User: Here is the target, nitrogen regulatory protein P-II 1 from Aquificota: MRMIIAYVNPEKVWDLKKKLFEIGAPGMSIDNFLGIGKPMAKYKEIMEKHGAIPKFFPKTRVEIVCEDEEVDEIVTAIVTTCKTGNYGDGKIFVLPVENAIRIRTGETGKDALR

And here is the starting antibody Fv: VH: QVQLQQPGAELVKPGASVKLSCKASGYTFTSYIINWVKQRPGQGLEWIGNIYPPSGSTNYNEKFKRKATLTVDTSSSTAYMQLSSLTSDDSAVYYCVRTKPLRHNDFYWGQGTLVTVSA VL: DIVMTQAAPSVSVTPGESVSISCRSSKSLVLPLGNTMLYWFLQRPGQSPQLLIYRASNRYSGVPDRFSGSGSGTAFTLRISRVEAEDVGVYYCLQIVDTTYTFGAGTKLELK

Computed backbone of the complex, before any changes:
């Protein structure tokens, strides 16, 4: 089992939700987030244009827990939906998940993900 | 066991439409994607598109977007493909094919429906 | 948008010998985490296609171990050792990247 954590531009969230639903992805949770990246060219551009320290930018954090075999196709869906080619498109992290427990039934492991 | 039942043949006239059926049994219909594949006589396989029954969401090969319409009836566990404005180029065997979403490690093929477009 | 090429329309092999069938893609079939979305099917005369190999190198359940798949990126090979009469048919490669599916044109296996 894996957890996919994606930080994507908020304007892409509707398209991503639609895409994940179309491909049968498991449930997703979202949260509003503020972030700042480290691209040197972007900081130089901001300082030259505005004369100020770079701001935090809004991102939507998307969380999906899935089986190992599903990860690569879900990651592909996130990348293809959210990519613009510009700085600030976001990042995806993939974390191991030791176990999952359905609160209602006590089901564990992958049975809890269905 | 798993079955995807398709009519053996359909004879249709040029310019008409036909609605091909694929009746599923032996598994949970709403847990799998249904794909449709075309094979003209003596030719290779072409993917037309697919449908995910719980949502009705479809993906189409661009070549077939104006030719084919995919639908499902979950109450009867049946997938449908409507082919419009038929020409002789549409004469082919049409397969329905079951795959598991996000895994693609298993494919179950129907026996195919031979569509013949003849004046 | 991905083009799948099986350069050989047919191959001939003496029963009991080995043969290889090639497939190439116009783009890499490797997903971001390393899975290669390349599949091999056999269609025997008068039958529906059947899955032989999934994700480039994994034999499907019930497929004899004399079938093996290899390759990565854009170049793929299906190897059939100790070819038998039941192996006659057309072999297709398939890609499944970005919800789109594309078959190669097929390679017909014939016995000498």
């Amino acid at each position: 089992m894996r957890m996919i954590i994606a930080y994507v531009n908020p304007e892409k969230v509707w398209d991503l939700k639609k895409k994940l639903f179309e491909i049968g992805a498991p449930g997703m949770s979202i949260d509003n987030f503020l972030g700042i990246g480290k691209p040197m060219a972007k900081y130089k551009e901001i300082m030259e244009k505005h004369g100020a320290i770079p701001k935090f930018f809004p991102k939507t954090r998307v969380e999906i827990v899935c089986e190992d075999e599903e990860v690569d196709e879900i990651v592909t869906a996130i990348v293809t939906t959210c990519k613009t080619g510009n700085y600030g498109d976001g990042k995806i992290f993939v974390l191991p998940v030791e176990n999952a427990i359905r609160i209602r039934t006590g089901e564990t492991g992958k049975d809890a993900l269905r | 066991q798993v079955q995807l039942q398709q009519p053996g043949a359909e004879l249709v006239k040029p310019g008409a439409s036909v609605k091909l059926s694929c009746k599923a049994s032996g598994y949970t219909f709403t847990s799998y994607i249904i794909n449709w594949v075309k094979q003209r006589p003596g030719q290779g396989l072409e993917w037309i598109g697919n449908i995910y029954p719980p949502s009705g969401s479809t993906n189409y090969n661009e070549k077939f977007k104006r030719k084919a319409t995919l639908t499902v009836d979950t109450s009867s566990s049946t997938a449908y493909m409507q082919l419009s404005s038929l020409t002789s180029d549409d004469s082919a065997v049409y397969y329905c094919v079951r795959t598991k979403p996000l895994r693609h490690n298993d494919f179950y093929w129907g026996q195919g429906t031979l569509v013949t477009v003849s004046a | 948008d991905i083009v799948m090429t099986q350069a050989a329309p047919s191959v001939s092999v003496t029963p009991g010998e080995s043969v290889s069938i090639s497939c190439r893609s116009s783009k890499s079939l490797v997903l971001p985490l390393g899975n290669t979305m390349l599949y091999w099917f056999l269609q025997r005369p008068g039958q529906s296609p059947q899955l032989l190999i999934y994700r480039a190198s994994n034999r499907y359940s019930g497929v004899p171990d004399r079938f093996s798949g290899s390759g990565s990126g854009t170049a793929f090979t299906l190897r059939i050792s100790r070819v038998e009469a039941e192996d006659v048919g057309v072999y297709y490669c398939l890609q499944i990247v970005d919800t789109t599916y594309t078959f190669g044109a097929g390679t017909k296996l014939e016995l000498k």

Where do they meet?

Reply: Mainly along an acidic target helix running from Glu69. Light-chain CDR-L1 gathers around its Asp72, while heavy-chain CDR-H3 reaches target Ile23 and Ile74 and several glutamates. Heavy-chain CDR-H2 lies against target Phe21, Glu22 and Gly24. Numbering is sequential along each chain.

All structures and binding outcomes here are computed, not measured. Each step makes one change to the template, the best design so far.

User: Light-chain Asn35 packs on target Asp72 and hydrogen-bonds to it through both backbone and side chain. Is binding lost with Asn35→Tyr?

Reply: Yes, predicted binding declines. No reliable pose emerges, so the new contacts are unknown. A bulky ring may fit poorly so close to Asp72.

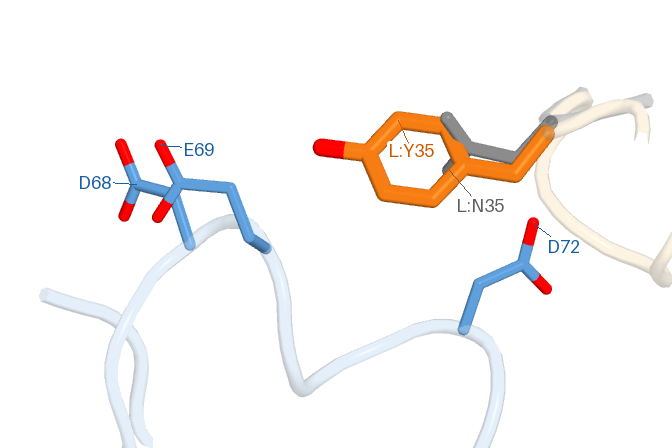
Light-chain Asn35→Tyr near target Asp68, Glu69 and Asp72, with the old side chain gray, the new one orange and target residues blue. Dashes in these pictures mark polar contacts in a single prediction; the text follows the consensus of the predictions, so the two can differ.

User: Is light-chain Asn35→Lys, at that same Asp72 contact, favourable?

Reply: It is predicted to be neutral, so Asn stays. Lys keeps the packing and backbone bond to Asp72, but trades the side-chain bond for one to target Glu69's backbone. Heavy-chain Ser55 also loses target Phe21. The gains and losses may cancel.

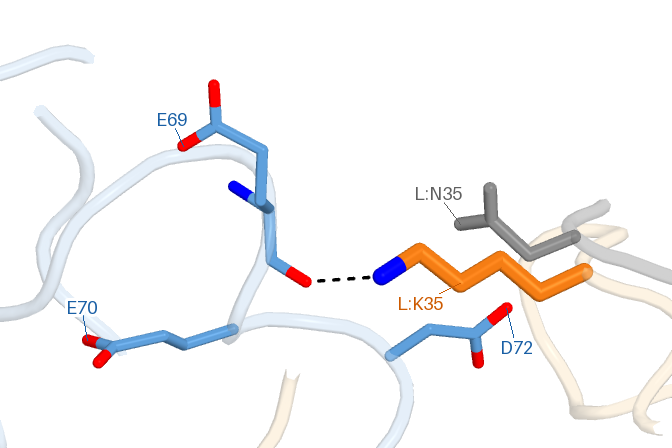
Light-chain Asn35→Lys with target Glu69, Glu70 and Asp72.

User: Light-chain Gly34 bonds to target Asp72 through its backbone. After Gly34→Thr, does the binder attach better?

Reply: No, it is predicted to attach far less well, and its placement becomes uncertain. Glycine allows backbone angles that branched threonine resists, which this turn probably needs to face Asp72.

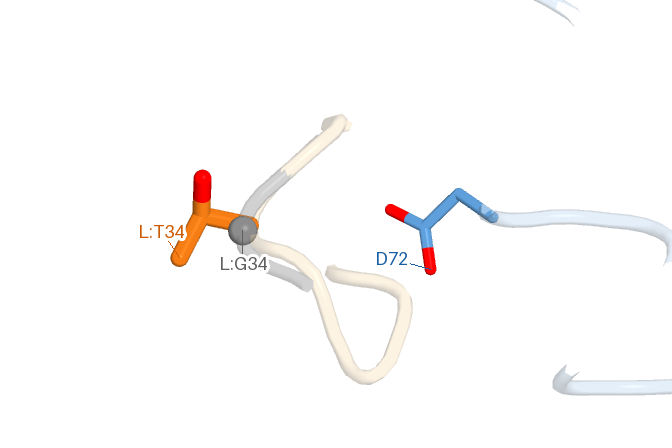
Light-chain Gly34→Thr with target Asp72.

User: Light-chain Met37 rests against target Glu73. Would Met37→Lys be an upgrade?

Reply: No, a predicted downgrade. Lys keeps the packing and adds a salt bridge to Glu73, so the contacts alone don't explain it. Perhaps stripping water from the new charge costs more than the bridge returns.

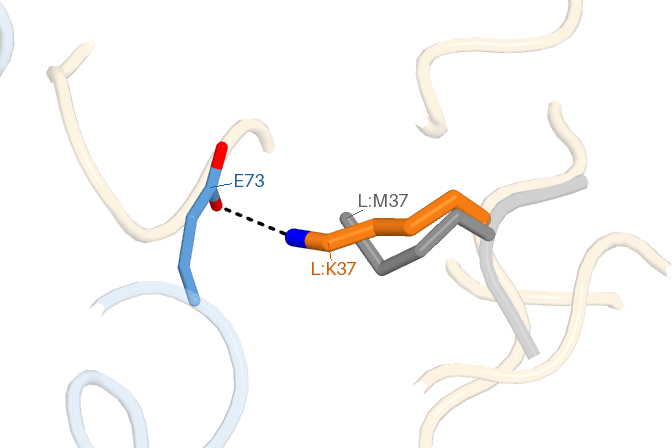
Light-chain Met37→Lys with target Glu73.

User: Light-chain Asp98, in CDR-L3, only grazes target Lys19 and Thr80. Is binding lost with Asp98→Tyr?

Reply: No, modelled binding is preserved, and the template keeps Asp. The ring settles against target Thr76, apparently too peripheral a contact to matter.

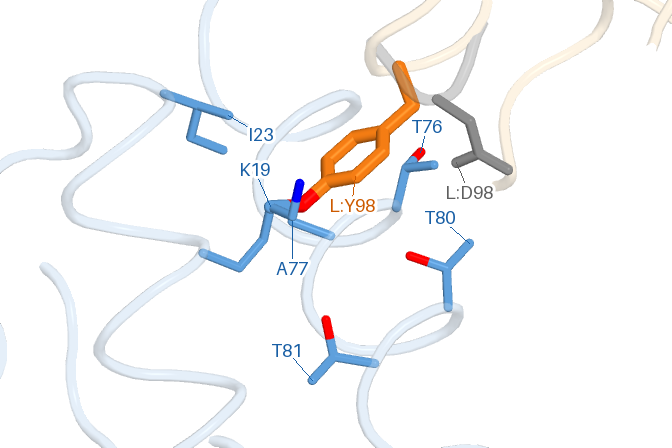
Light-chain Asp98→Tyr with target Lys19, Ile23, Thr76, Ala77, Thr80 and Thr81.

User: Back to light-chain Asn35, with its two bonds to target Asp72. Is Asn35→Thr favourable?

Reply: Yes, the prediction is favourable, and Thr35 enters the template. It keeps both bonds and the packing. Light-chain Arg55 gains a hydrogen bond to target Glu69's backbone, while light-chain Leu33 loses target Val71. Taken with Tyr and Lys, this suggests that a compact hydrogen-bond donor best suits the carboxylate.

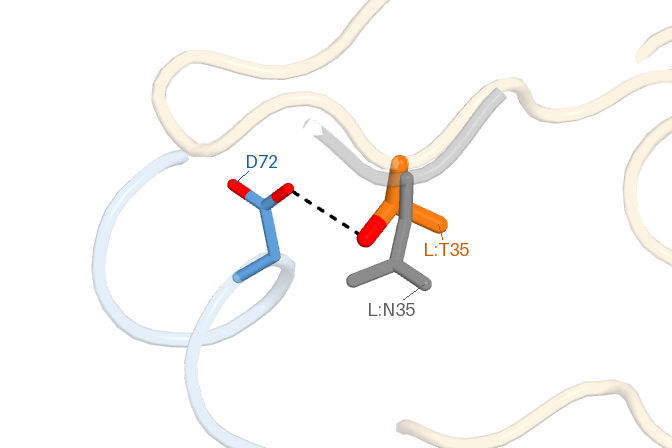
Light-chain Asn35→Thr with target Asp72.

User: Light-chain Leu31 lies against target Asp72 and Glu73. Does the binder attach better after Leu31→Gly?

Reply: No, predicted attachment is much weaker, with no dependable pose. Removing the side chain probably leaves a gap against the helix and loosens the loop.

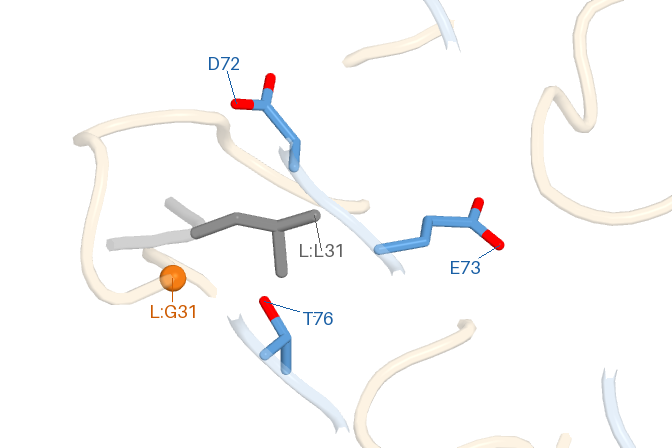
Light-chain Leu31→Gly with target Asp72, Glu73 and Thr76.

User: In the current template, light-chain Pro32 just brushes target Asp72, Val75 and Thr76. Would Pro32→Ile be an upgrade?

Reply: Yes, a predicted upgrade, and it is carried forward. Ile packs on target Val75, Thr76 and Val79, and its backbone hydrogen-bonds to Asp72 and Thr76. Light-chain Leu33 gains Val75, though light-chain Arg55 loses a salt bridge to target Glu73. The benefit likely comes from covering the helix's hydrophobic patch and supplying a backbone NH, which proline lacks.

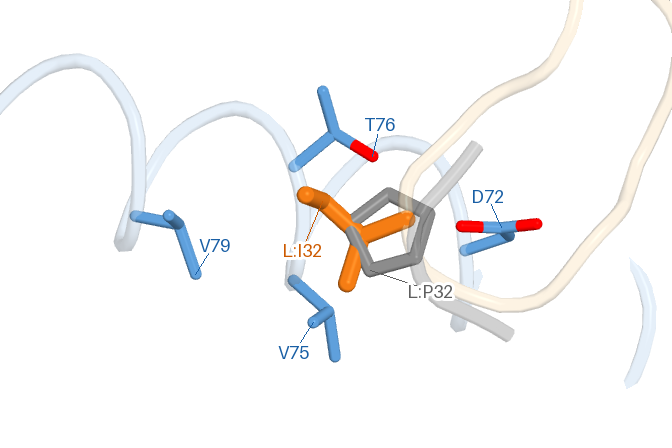
Light-chain Pro32→Ile with target Asp72, Val75, Thr76 and Val79.

User: Light-chain Arg55, in CDR-L2, bonds to target Glu69's backbone. Is binding lost with Arg55→Ser?

Reply: No, it is predicted to hold, and the template is unchanged. Ser makes no lasting target contact, while light-chain Thr99 picks up target Ile23. The arginine's bond seems dispensable.

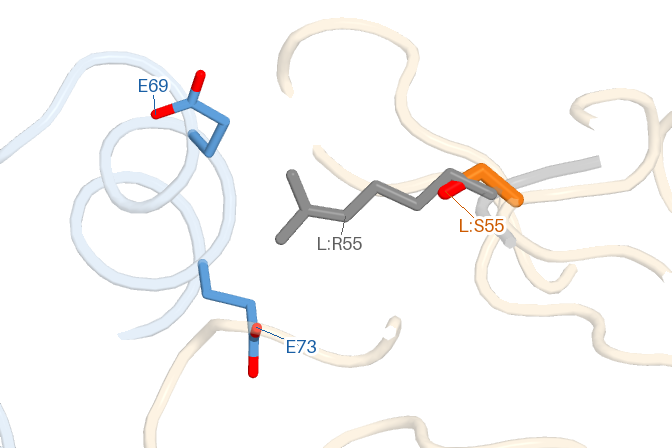
Light-chain Arg55→Ser with target Glu69 and Glu73.

User: Light-chain Leu31 now packs on target Asp72, Glu73 and Thr76. Is Leu31→Tyr favourable?

Reply: No, it is computed to be unfavourable. Tyr touches the same residues, and light-chain Thr99 gains target Ile23, so no missing contact accounts for the drop. Since Gly also fares worse, the space probably suits a medium-sized aliphatic side chain.

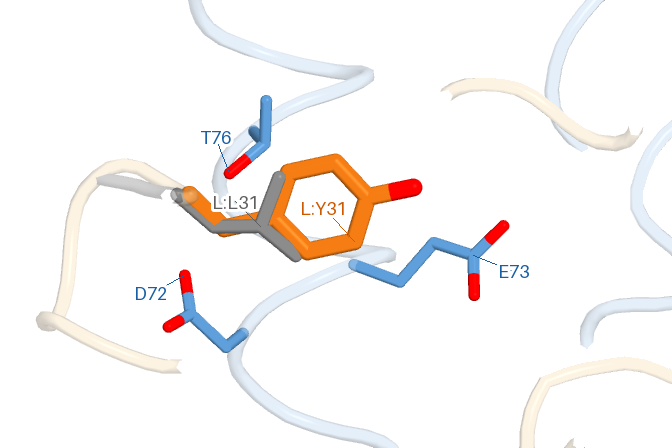
Light-chain Leu31→Tyr with target Asp72, Glu73 and Thr76.

User: Take light-chain Arg55 and its bond to target Glu69 again. Does the binder attach better after Arg55→Leu?

Reply: No, about as before in the prediction, so Arg remains. Leu has no stable target contact. Heavy-chain Arg103 gains a salt bridge to Glu69, heavy-chain His104 switches its bond from target Glu73 to Glu69's backbone, and heavy-chain Tyr52 loses target Gly24. As with Ser, the interface appears to adjust at little cost.

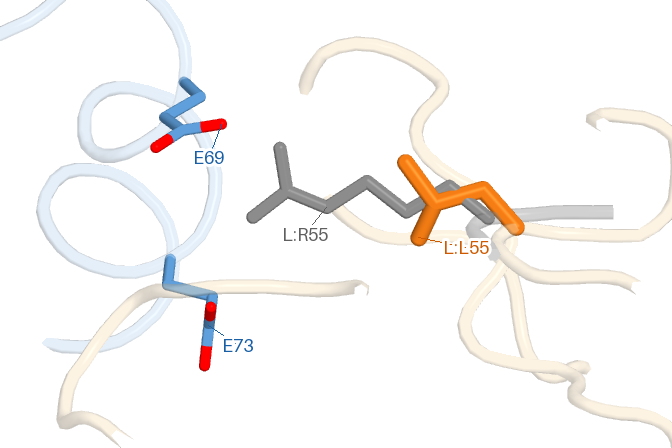
Light-chain Arg55→Leu with target Glu69 and Glu73.

User: Light-chain Thr99, in CDR-L3, scarcely reaches target Lys19. Would Thr99→Ile be an upgrade?

Reply: No, the prediction is more of a wash, and Thr stays. Ile meets target Ile23, a sensible hydrophobic pairing that presumably buries too little to help.

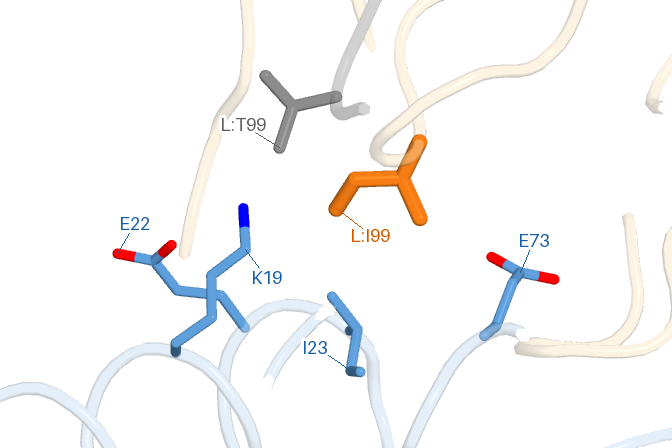
Light-chain Thr99→Ile with target Lys19, Glu22, Ile23 and Glu73.

User: Heavy-chain Ser55 sits against target Phe21. Is binding lost with Ser55→Arg?

Reply: No, it is expected to be preserved, and the template keeps Ser. Arg also packs on Phe21 but finds no charged partner, so its extra length may simply extend into solvent.

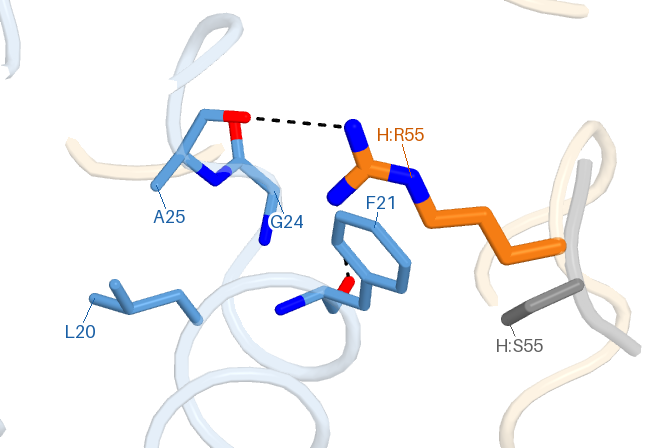
Heavy-chain Ser55→Arg with target Leu20, Phe21, Gly24 and Ala25.

User: Heavy-chain Arg103 forms a salt bridge with target Glu67 and packs on Glu69 and Glu70. Is Arg103→Phe favourable?

Reply: It is neither favourable nor harmful in the prediction, and is not kept. Phe retains only the packing on Glu69. Heavy-chain Pro101 gains target Gly24, and light-chain Arg55 regains its salt bridge to target Glu73, which may offset the lost charge pair.

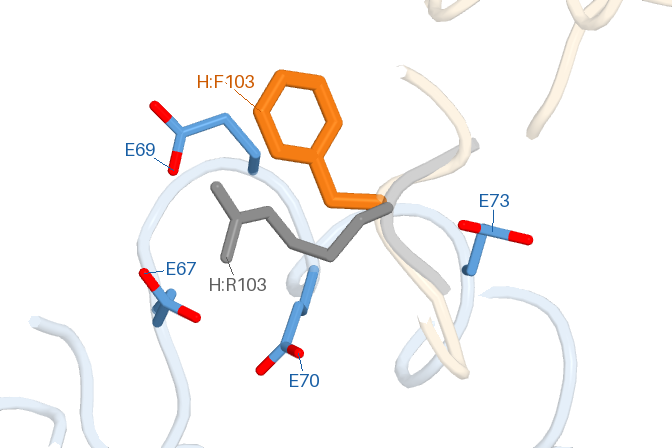
Heavy-chain Arg103→Phe with target Glu67, Glu69, Glu70 and Glu73.

User: Which design comes out best?

Reply: The one with light-chain Asn35→Thr and Pro32→Ile. It is predicted to bind far better than the starting design, with moderate confidence in the modelled interface.

Its sequence is: VH: QVQLQQPGAELVKPGASVKLSCKASGYTFTSYIINWVKQRPGQGLEWIGNIYPPSGSTNYNEKFKRKATLTVDTSSSTAYMQLSSLTSDDSAVYYCVRTKPLRHNDFYWGQGTLVTVSA VL: DIVMTQAAPSVSVTPGESVSISCRSSKSLVLILGTTMLYWFLQRPGQSPQLLIYRASNRYSGVPDRFSGSGSGTAFTLRISRVEAEDVGVYYCLQIVDTTYTFGAGTKLELK

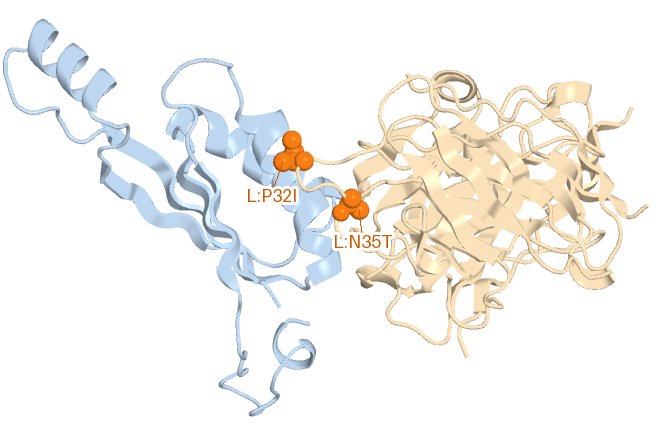
The whole final complex, with the target pale blue, the binder pale orange and the side chains that differ from the start as orange spheres.

User: So what does this target want from a binder?

Reply: The predictions favour a close fit between light-chain CDR-L1 and the target helix, with backbone hydrogen bonds from light-chain positions 32 to 35 converging on target Asp72. In that loop they favour a medium aliphatic residue such as Leu at 31, a hydrophobic residue with a free NH such as Ile at 32 to cover target Val75 and Val79, Gly at 34, and a small donor such as Thr at 35. They disfavour Tyr at 31 or 35, Gly at 31, Thr at 34 and Lys in place of Met37.

Heavy-chain Leu102 packs on target Ile23, Ala25 and Ile74, and heavy-chain His104 bonds to target Glu73, but neither is varied, so their importance is untested. Light-chain 55, 98 and 99 and heavy-chain 55 and 103 tolerate the changes tried without gaining from them. Although the site is acidic, none of the added positive charges improves predicted binding, so the predictions favour shape and hydrogen bonding around Asp72 over extra charge.